The surface at issue on this SprT-like domain-containing protein from Rhizobium rosettiformans is built mainly of helices and loops. The helices offer aromatic and aliphatic side chains for a binder to cover, while the loops offer backbone groups that can form hydrogen bonds.

Target sequence: MSETKRKQRKKNADKVRWLDQGWQPVFIGFCPSQKAWDREMKRLGITPPEPYPTTAGRMTTFDYKGSKTVCLVTIQDGCEKEHSLSEIIGLIVHEAMHVWQRILLDIGEHDGASMELEAYAMQQIVMMLMNAFEETRGLPKA

The binder is a nanobody of 114 residues, whose framework carries three binding loops, CDR1, CDR2 and CDR3.

Starting sequence: QVQLVESGGGLVQAGGSLRLSCAASGSISNAFAMGWYRQAPGKQRELVAAILFGSIKIYADSVKGRFTLSRDNAKNTVYLQMNSLKPEDTAVYYCNVIDKKNYWGQGTQVTVSS

Here is the predicted structure of the unmutated complex.
């Protein structure tokens, strides 16, 4: 890992990584750090601030009347030291499913998508979250 | 409430082309997903093509390279350009839009003769 790439990851981890340009029924973000979380709590005006999650993975929602739901995904600080790549992927898939479940809730349809559309939606959400994780936290080695 | 009206179906010879249109009664610019499904007699409805997350186009393997999905947000319209049509493309084609709710059109028949 070059020094330049490591410095870029640290800068990337200072703020939430938003995963789309506003076409989604929810806002989806990966929050890579305490610093990014604190910044986002201020930006959203959350009073008192929601504590930064300490669980292995978490999807946290913030609801505002007249606005799309905000879905923030966190993966525990330091999990790269304790988990294999496959375990990190499993955590990301778990939280992606919670994002998808919230999308279904917000659109008000229990069968709002075919099984194929659901599969593609999950694939896309997982890929975007994994890319955001890698860009901010790196990937563990074997 | 969004109403969807399909048009452009019909009878065409194999190798021919058709363009399906789906006019929405309201804005589709913020739709989560929009696209086309089809159902042949005795078969389950299947995804043909969809725009997901506003920009990601998905095509069934059977139509890749032959069908092109597009939209015109100013006209609240979704298009499916169908080229190199085959008899197995014969089906009722349904427009689908998902935003705050899941909306379906009534369907338009496409028949491809050999």
């Amino acid at each position: 890992m070059s020094e330049t790439k490591r410095k870029q990851r640290k800068k990337n981890a200072d703020k939430v990584r938003w995963l789309d340009q506003g076409w989604q029924p929810v806002f989806i973000g990966f929050c890579p750090s305490q610093k990014a979380w604190d910044r986002e709590m201020k930006r959203l005006g959350i009073t008192p601030p929601e504590p930064y999650p300490t669980t292995a993975g978490r999807m946290t929602t913030f609801d505002y009347k007249g606005s799309k739901t905000v879905c923030l995904v966190t993966i525990q600080d330091g999990c790269e030291k304790e988990h294999s790549l496959s375990e990190i992927i499993g955590l990301i898939v778990h939280e992606a499913m919670h994002v998808w479940q919230r999308i279904l809730l917000d659109i008000g349809e229990h069968d709002g998508a075919s099984m194929e559309l659901e599969a593609y939606a999950m694939q896309q959400i997982v890929m975007m979250l994994m890319n955001a994780f890698e860009e901010t936290r790196g990937l563990p080695k074997a | 409430q969004v109403q969807l009206v399909e048009s452009g179906g019909g009878l065409v010879q194999a190798g021919g082309s058709l363009r399906l249109s789906c006019a929405a009664s309201g804005s589709i610019s913020n739709a989560f997903a929009m696209g086309w499904y089809r159902q042949a007699p005795g078969k389950q409805r299947e995804l043909v093509a969809a725009i997901l997350f506003g920009s990601i186009k998905i095509y069934a393997d059977s139509v890749k390279g032959r069908f092109t999905l597009s939209r015109d947000n100013a006209k609240n319209t979704v298009y499916l350009q169908m080229n190199s049509l085959k008899p197995e493309d014969t089906a009722v084609y349904y427009c689908n839009v998902i935003d705050k709710k899941n909306y379906w059109g009534q369907g338009t028949q496409v028949t491809v003769s050999s």

Residues are numbered sequentially along each chain, not by an antibody scheme. Every structure and every effect on binding described here is computed, and none is measured. Each candidate is made from the best design so far, the incumbent, and compared with it. The first incumbent is the starting design, which has no reliably predicted position on the target.

## Candidate 1: CDR2 and CDR3

The binder receives isoleucine in place of Leu52, serine in place of Ile98, leucine in place of Lys100 and methionine in place of Asn102. It is expected to be a weaker binder than the incumbent. Neither design can be placed on the target with confidence, so contacts cannot explain the difference, and the mutations are dropped.

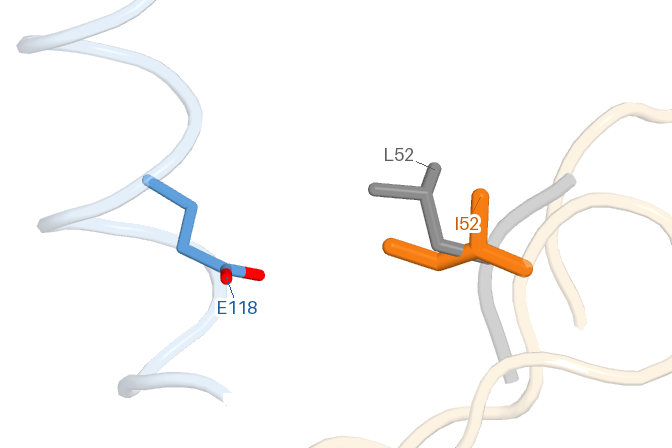
Isoleucine in place of Leu52 with target Glu118, the old binder overlaid on the new pose; close-ups show the old side chain in gray, the new in orange and target residues in blue. Throughout, dashed lines are the polar contacts of just the one model drawn; the text goes by what most predictions agree on, which may be fewer bonds.

## Candidate 2: all three loops

With tyrosine in place of Ala33, lysine in place of Phe53, valine in place of Ile58 and aspartate in place of Lys101, the nanobody is expected to bind more weakly. Size and charge both change, but without a dependable pose no single mutation can be blamed.

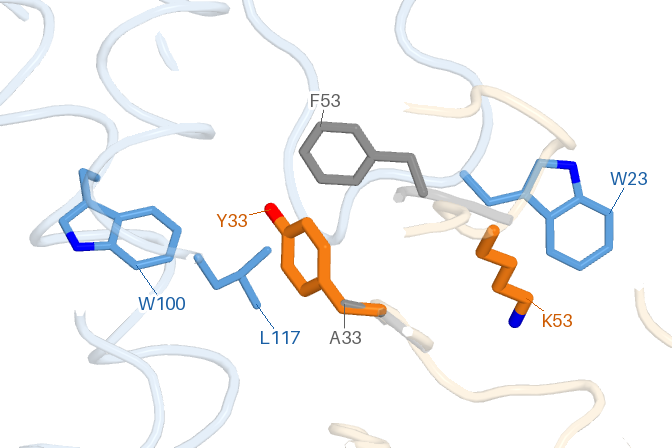
Lysine in place of Phe53 and tyrosine in place of Ala33, with target Trp23, Trp100 and Leu117, the old binder overlaid on the new pose.

## Candidate 3: a charge at position 52

Arginine in place of Leu52, alone, is expected to make a weaker binder. The binding geometry remains uncertain, though one possible reading is that this CDR2 position suits a compact hydrocarbon better than a long, charged side chain.

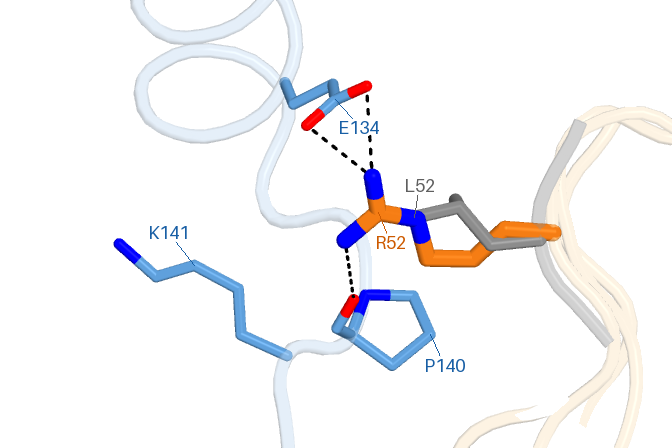
Arginine in place of Leu52, with target Glu134, Pro140 and Lys141, the old binder overlaid on the new pose.

## Candidate 4: two aromatic rings

Next come tyrosine in place of Gly54 in CDR2 and phenylalanine in place of Lys101 in CDR3. A weaker binder is expected. Aromatic rings can bury a lot of surface when they have somewhere to fit, but no trustworthy fit emerges here.

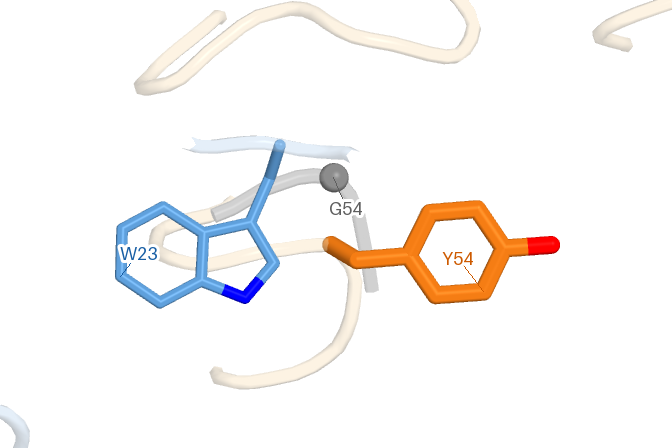
Tyrosine in place of Gly54, with target Trp23.

## Candidate 5: CDR1 and position 101

This candidate carries methionine in place of Ser29, isoleucine in place of Ala31, tyrosine in place of Phe32 and leucine in place of Lys101. It is expected to bind more weakly than the incumbent. CDR1 grows bulkier and CDR3 loses a charge, yet the nanobody still finds no definite site, leaving the cause open.

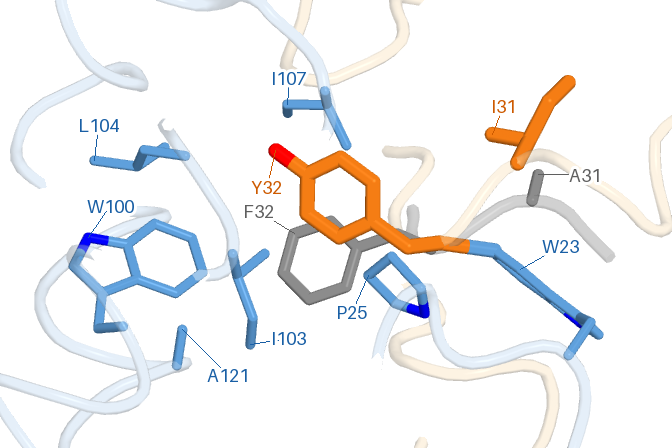
Tyrosine in place of Phe32 and isoleucine in place of Ala31, with target residues including Trp23, Trp100 and Ile107.

## Candidate 6: redistributed charges

The binder takes lysine in place of Ala31, arginine in place of Ile56, tyrosine in place of Asp99 and isoleucine in place of Lys101. The expectation is weaker binding. The loops become more positive overall, but no reliable contacts show whether charge is responsible.

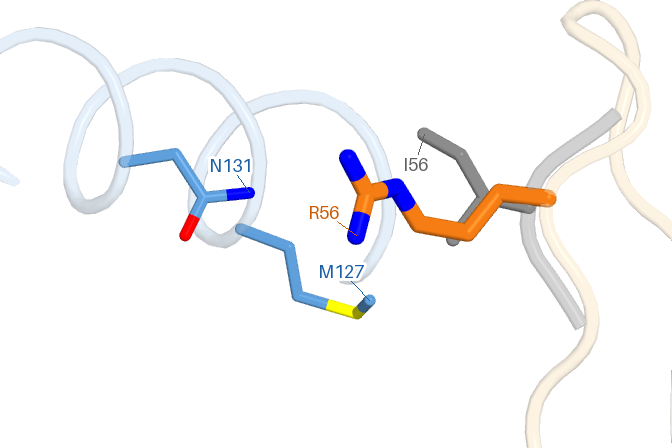
Arginine in place of Ile56, with target Met127 and Asn131, the old binder overlaid on the new pose.

## Candidate 7: proline at position 52

Putting proline in place of Leu52 is expected to give a weaker binder. Proline restricts the backbone and removes an amide hydrogen, so it may distort CDR2. That is an inference from chemistry, since neither pose is secure.

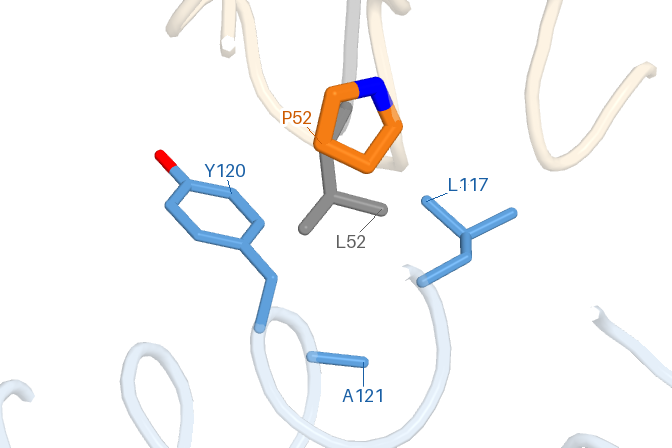
Proline in place of Leu52, with target Leu117, Tyr120 and Ala121.

## Candidate 8: glycine in CDR1

With glycine in place of Ser29, the nanobody is expected to bind about as well as before. Losing the small hydroxyl side chain seems to matter little, and the placement stays unresolved. The starting design remains the incumbent.

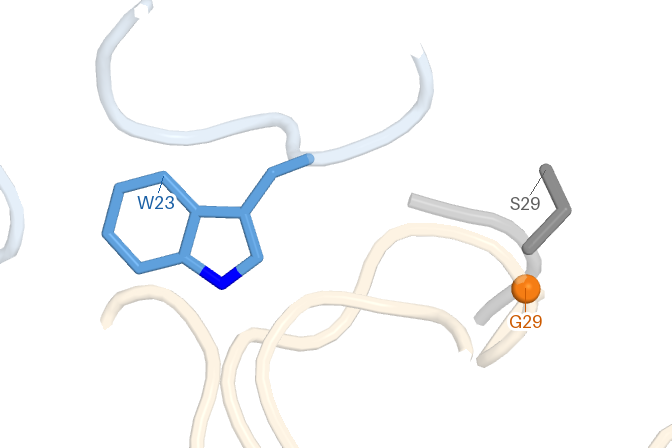
Glycine in place of Ser29, with target Trp23.

## Candidate 9: positions 53 and 101

Tyrosine in place of Phe53 is paired with proline in place of Lys101, and the result is expected to be a weaker binder. One mutation adds a hydroxyl to a CDR2 ring and the other constrains CDR3. With no credible pose, their effects cannot be told apart.

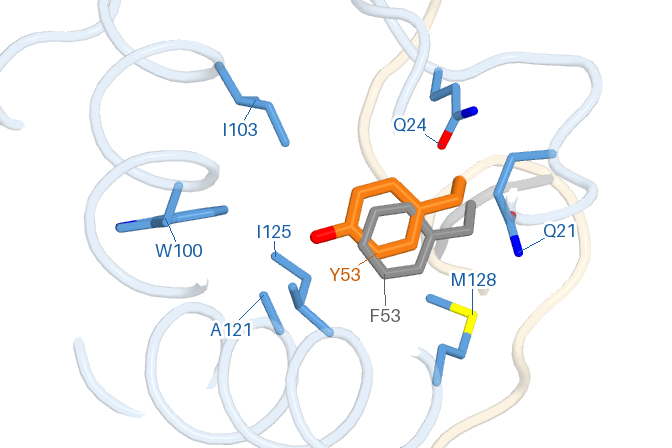
Tyrosine in place of Phe53, with target residues including Ile103, Ala121 and Ile125.

## Candidate 10: two charges in CDR3

Here the nanobody has serine in place of Asp99 and leucine in place of Lys101. It is expected to be a much stronger binder and becomes the incumbent, carrying both mutations forward.

For the first time the complex is predicted with confidence. Yet binder Ser99 only grazes target Ile107, and binder Leu101 only brushes target His110, which hardly accounts for so large a gain. Removing the charges may instead help CDR3 settle beside a hydrophobic surface. Neither mutation is tested alone, and the same leucine did not rescue candidate 5, so the credit belongs to the pair.

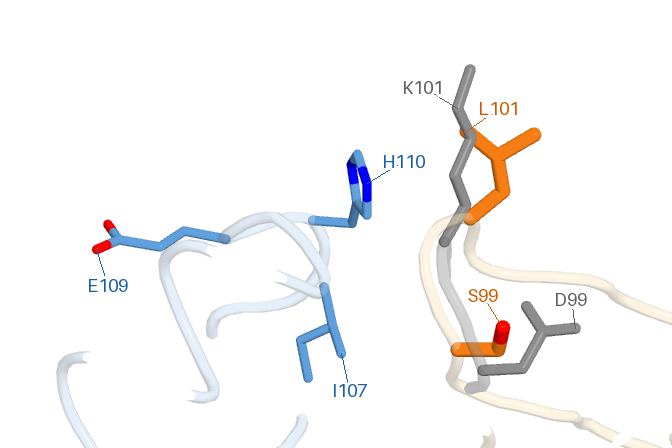
Serine in place of Asp99 and leucine in place of Lys101, with target Ile107, Glu109 and His110.

## Candidate 11: similar side chains

The mutations are isoleucine in place of Leu52, asparagine in place of Ser55, valine in place of Ile56 and leucine in place of Ile98. A stronger binder is expected, and all four pass into the new incumbent.

In CDR3, Leu98 keeps its predecessor's contact with target Ile107 and also reaches target Ala113. CDR2 gives up contacts. Binder Leu52 lay against target Leu117, Tyr120 and Ala121, whereas isoleucine meets only Tyr120. Binder position 55 loses its hydrogen bond to target Gln21, and binder Phe53 leaves target Pro25, although Val56 preserves the loop's contact with target Gln124. Leucine's different branching may suit position 98, but the contacts do not settle which mutation helps.

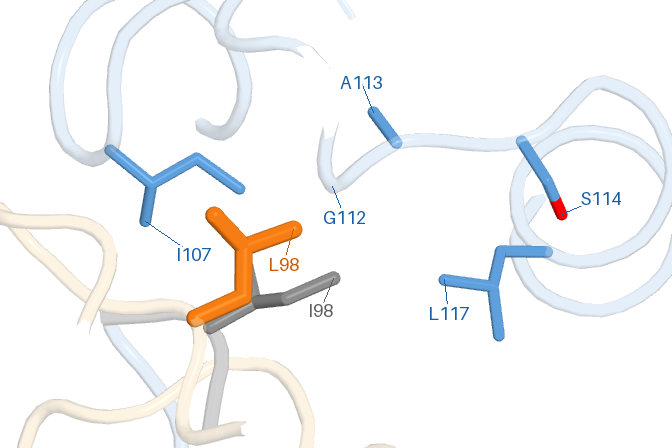
Leucine in place of Ile98, with target Ile107, Gly112, Ala113, Ser114 and Leu117.

## Candidate 12: hydrophobic side chains

This nanobody has isoleucine in place of Ala31, methionine in place of Gly54, phenylalanine in place of Ser99 and isoleucine in place of Lys100. It is expected to be a much weaker binder.

The pose becomes uncertain. In the incumbent, binder Ala31, Ser99 and Lys100 only skim the target, while binder Gly54 shares a backbone hydrogen bond with target Trp23. A side chain at position 54 could crowd that pairing, though any of the other mutations may contribute.

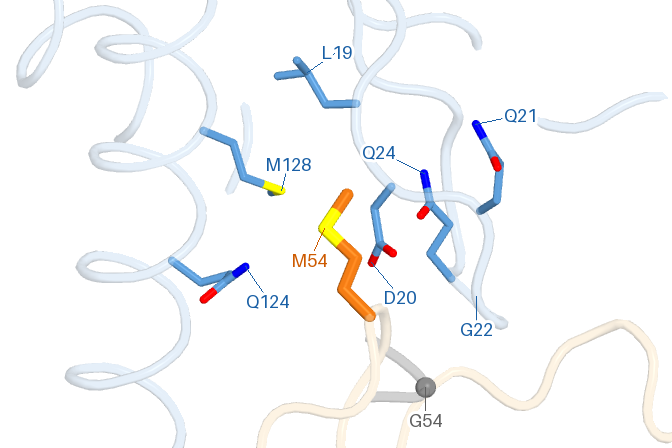
Methionine in place of Gly54, with target residues including Asp20, Gln21 and Gly22, the variant overlaid on the incumbent's pose.

## Candidate 13: positions 29 and 55

Lysine in place of Ser29 and leucine in place of Asn55 are together expected to make a far weaker binder.

The contacts do not explain this. Binder position 29 keeps its backbone hydrogen bonds to target Gln24 and Lys68, and binder Leu55 rests against target Gln21, where asparagine had no lasting contact. Repulsion between the two lysines is one possibility, and a greasy side chain beside polar glutamine is another. An added contact need not improve a design.

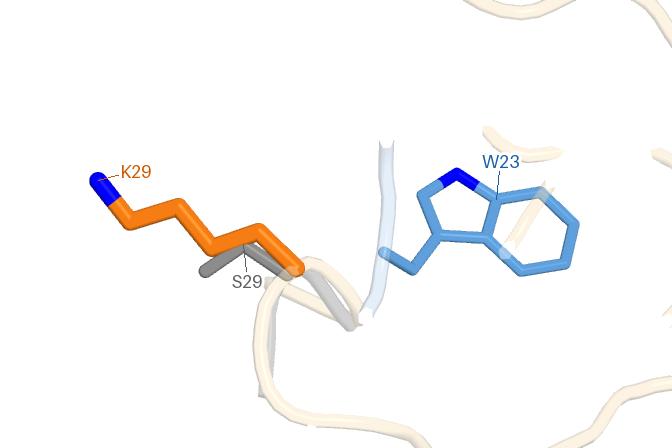
Lysine in place of Ser29, with target Trp23.

## Candidate 14: positions 28 and 102

The nanobody receives threonine in place of Ile28 and arginine in place of Asn102. Much weaker binding is expected.

In the incumbent, binder Ile28 leans on target Trp23, and binder Asn102 lightly meets target Asp111. Arginine might seem a natural partner for that aspartate, but the candidate has no dependable pose to support a salt bridge. Either reduced hydrophobic packing or the arginine's bulk could be responsible.

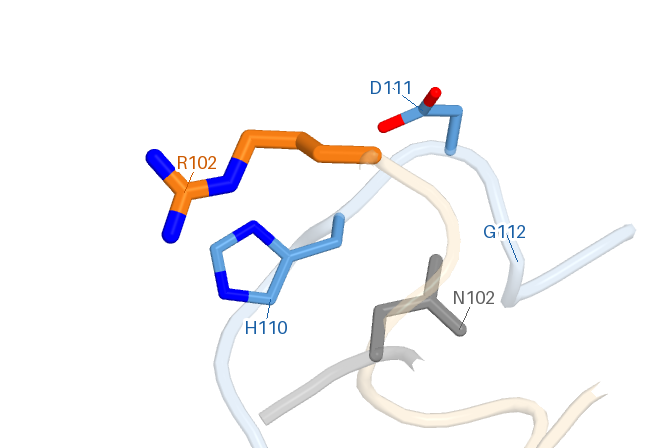
Arginine in place of Asn102, with target His110, Asp111 and Gly112, the variant overlaid on the incumbent's pose.

## Candidate 15: a hydroxyl in CDR2

Phenylalanine in place of Tyr59 is expected to leave the binder about as strong as the incumbent. Neither residue engages the target consistently, which suggests that the hydroxyl contributes little. The tyrosine stays.

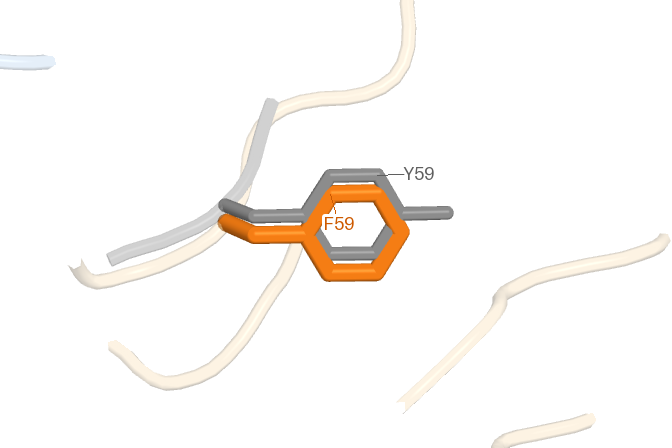
Phenylalanine in place of Tyr59, with no target residue near enough to be drawn.

## Candidate 16: positions 28 and 32

With serine in place of Ile28 and isoleucine in place of Phe32, the nanobody is expected to be a much weaker binder.

The incumbent's Phe32 nestles among target Pro25, Trp100, Ile107 and Ala121, while its Ile28 covers target Trp23. After the mutations, no placement is convincing. Isoleucine is hydrophobic but may not fill the space of a broad, flat ring. Position 28 changes too, so the loss cannot be assigned to position 32 alone.

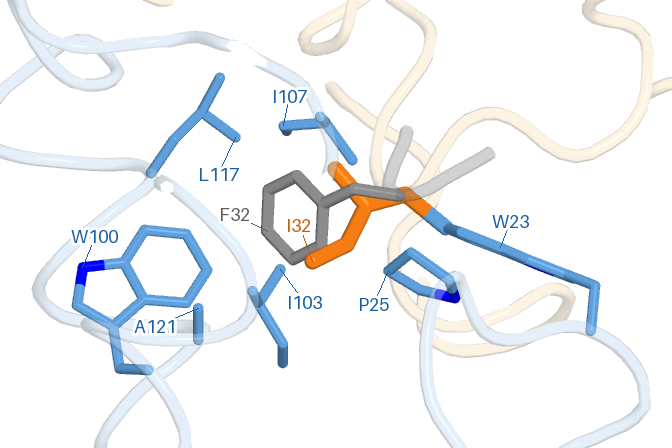
Isoleucine in place of Phe32, with target residues including Pro25, Trp100, Ile107 and Ala121.

## Candidate 17: CDR1 and CDR2

This candidate combines serine in place of Asn30, serine in place of Ala50, isoleucine in place of Gly54 and phenylalanine in place of Ile58. It is expected to bind far more weakly.

Its position on the target is no longer clear. In the incumbent, binder Asn30 and Ala50 make only glancing contacts, binder Ile58 sits against target Tyr120, and binder Gly54 pairs with the backbone of target Trp23. Every candidate that replaces this glycine fares worse, which hints that the loop needs its small size or flexibility, although other mutations always accompany it.

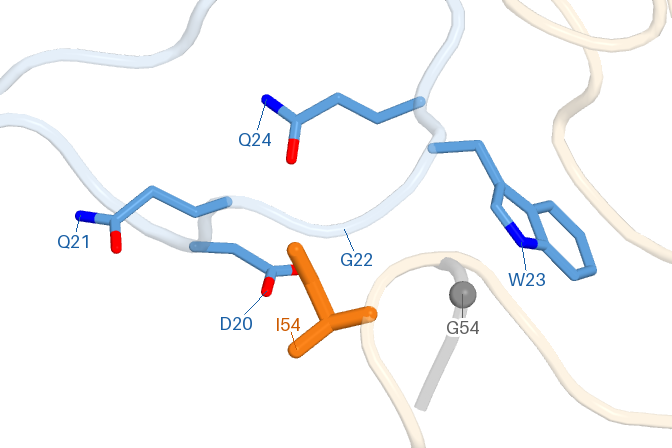
Isoleucine in place of Gly54, with target Asp20 through Gln24, the variant overlaid on the incumbent's pose.

## Candidate 18: position 34

The only mutation is valine in place of Met34, in CDR1. The candidate is expected to be a much stronger binder and becomes the incumbent.

Methionine lay against target Trp23, whereas valine makes no persistent target contact. Its neighbours rearrange: binder Phe32 leaves target Pro25 and gains target Trp23 and Ile103, and binder Ala33 now meets target Leu117. Meanwhile, binder Ile28 parts from target Trp23, and binder Ser29 loses its backbone hydrogen bond with target Gln24. The benefit is therefore probably indirect, with the shorter side chain letting CDR1 seat its phenylalanine more fully among the target's hydrophobic residues.

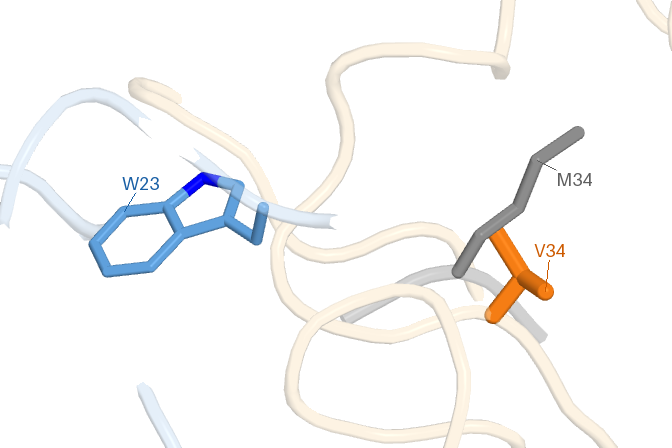
Valine in place of Met34, with target Trp23.

## What the predictions favor

The best design overall is candidate 18, expected to be a much stronger binder than the starting nanobody. Its new residues are Val34, Ile52, Asn55, Val56, Leu98, Ser99 and Leu101.

Final sequence: QVQLVESGGGLVQAGGSLRLSCAASGSISNAFAVGWYRQAPGKQRELVAAIIFGNVKIYADSVKGRFTLSRDNAKNTVYLQMNSLKPEDTAVYYCNVLSKLNYWGQGTQVTVSS

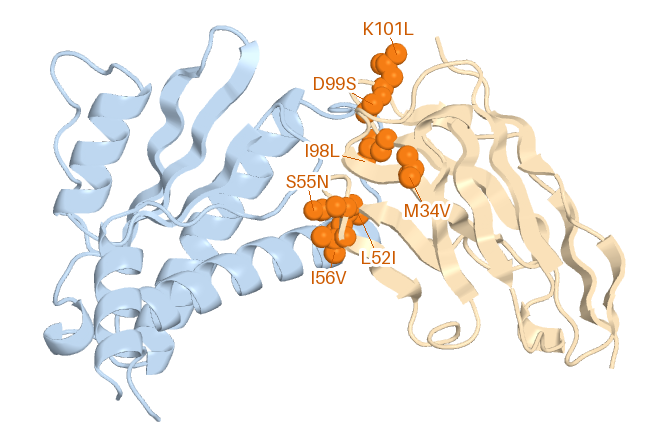
The whole final complex, with the target in pale blue, the binder in pale orange and the side chains that differ from the start as orange spheres.

The predictions favor an interface centred on two binder phenylalanines. Phe32 lies among target Trp23, Trp100, Ile103 and Ile107, and Phe53 among target Leu19, Ile103, Ala121, Gln124 and Ile125. Aliphatic side chains surround them: binder Ala33, Ile52, Ile58 and framework Leu47 together cover target Leu117 and Tyr120, binder Val56 meets target Gln124, and binder Leu98 spans target Ile107, Gly112 and Ala113.

The modelled hydrogen bonds rely heavily on backbone. Binder Phe53 pairs with target Gly22 and Trp23, and binder Ser99 and Lys100 with target Gly108, while the backbones of binder Asn30 and Tyr59 reach target Trp23 and Tyr120, respectively. Neutral polar side chains complete the set: binder Asn55 bonds to target Asp20, binder Asn102 to target Asp111 and Gly112, and framework Tyr37 to target Ser114.

On the binder, the predictions also favor valine over methionine at position 34, and serine and leucine over the charged pair at 99 and 101. They disfavor arginine or proline at 52, at least in the starting design. Less certainly, because these mutations come in groups, they argue against replacing Phe32, Phe53 or Gly54, making position 28 polar, placing an aromatic ring at 99, or combining lysine at 29 with leucine at 55.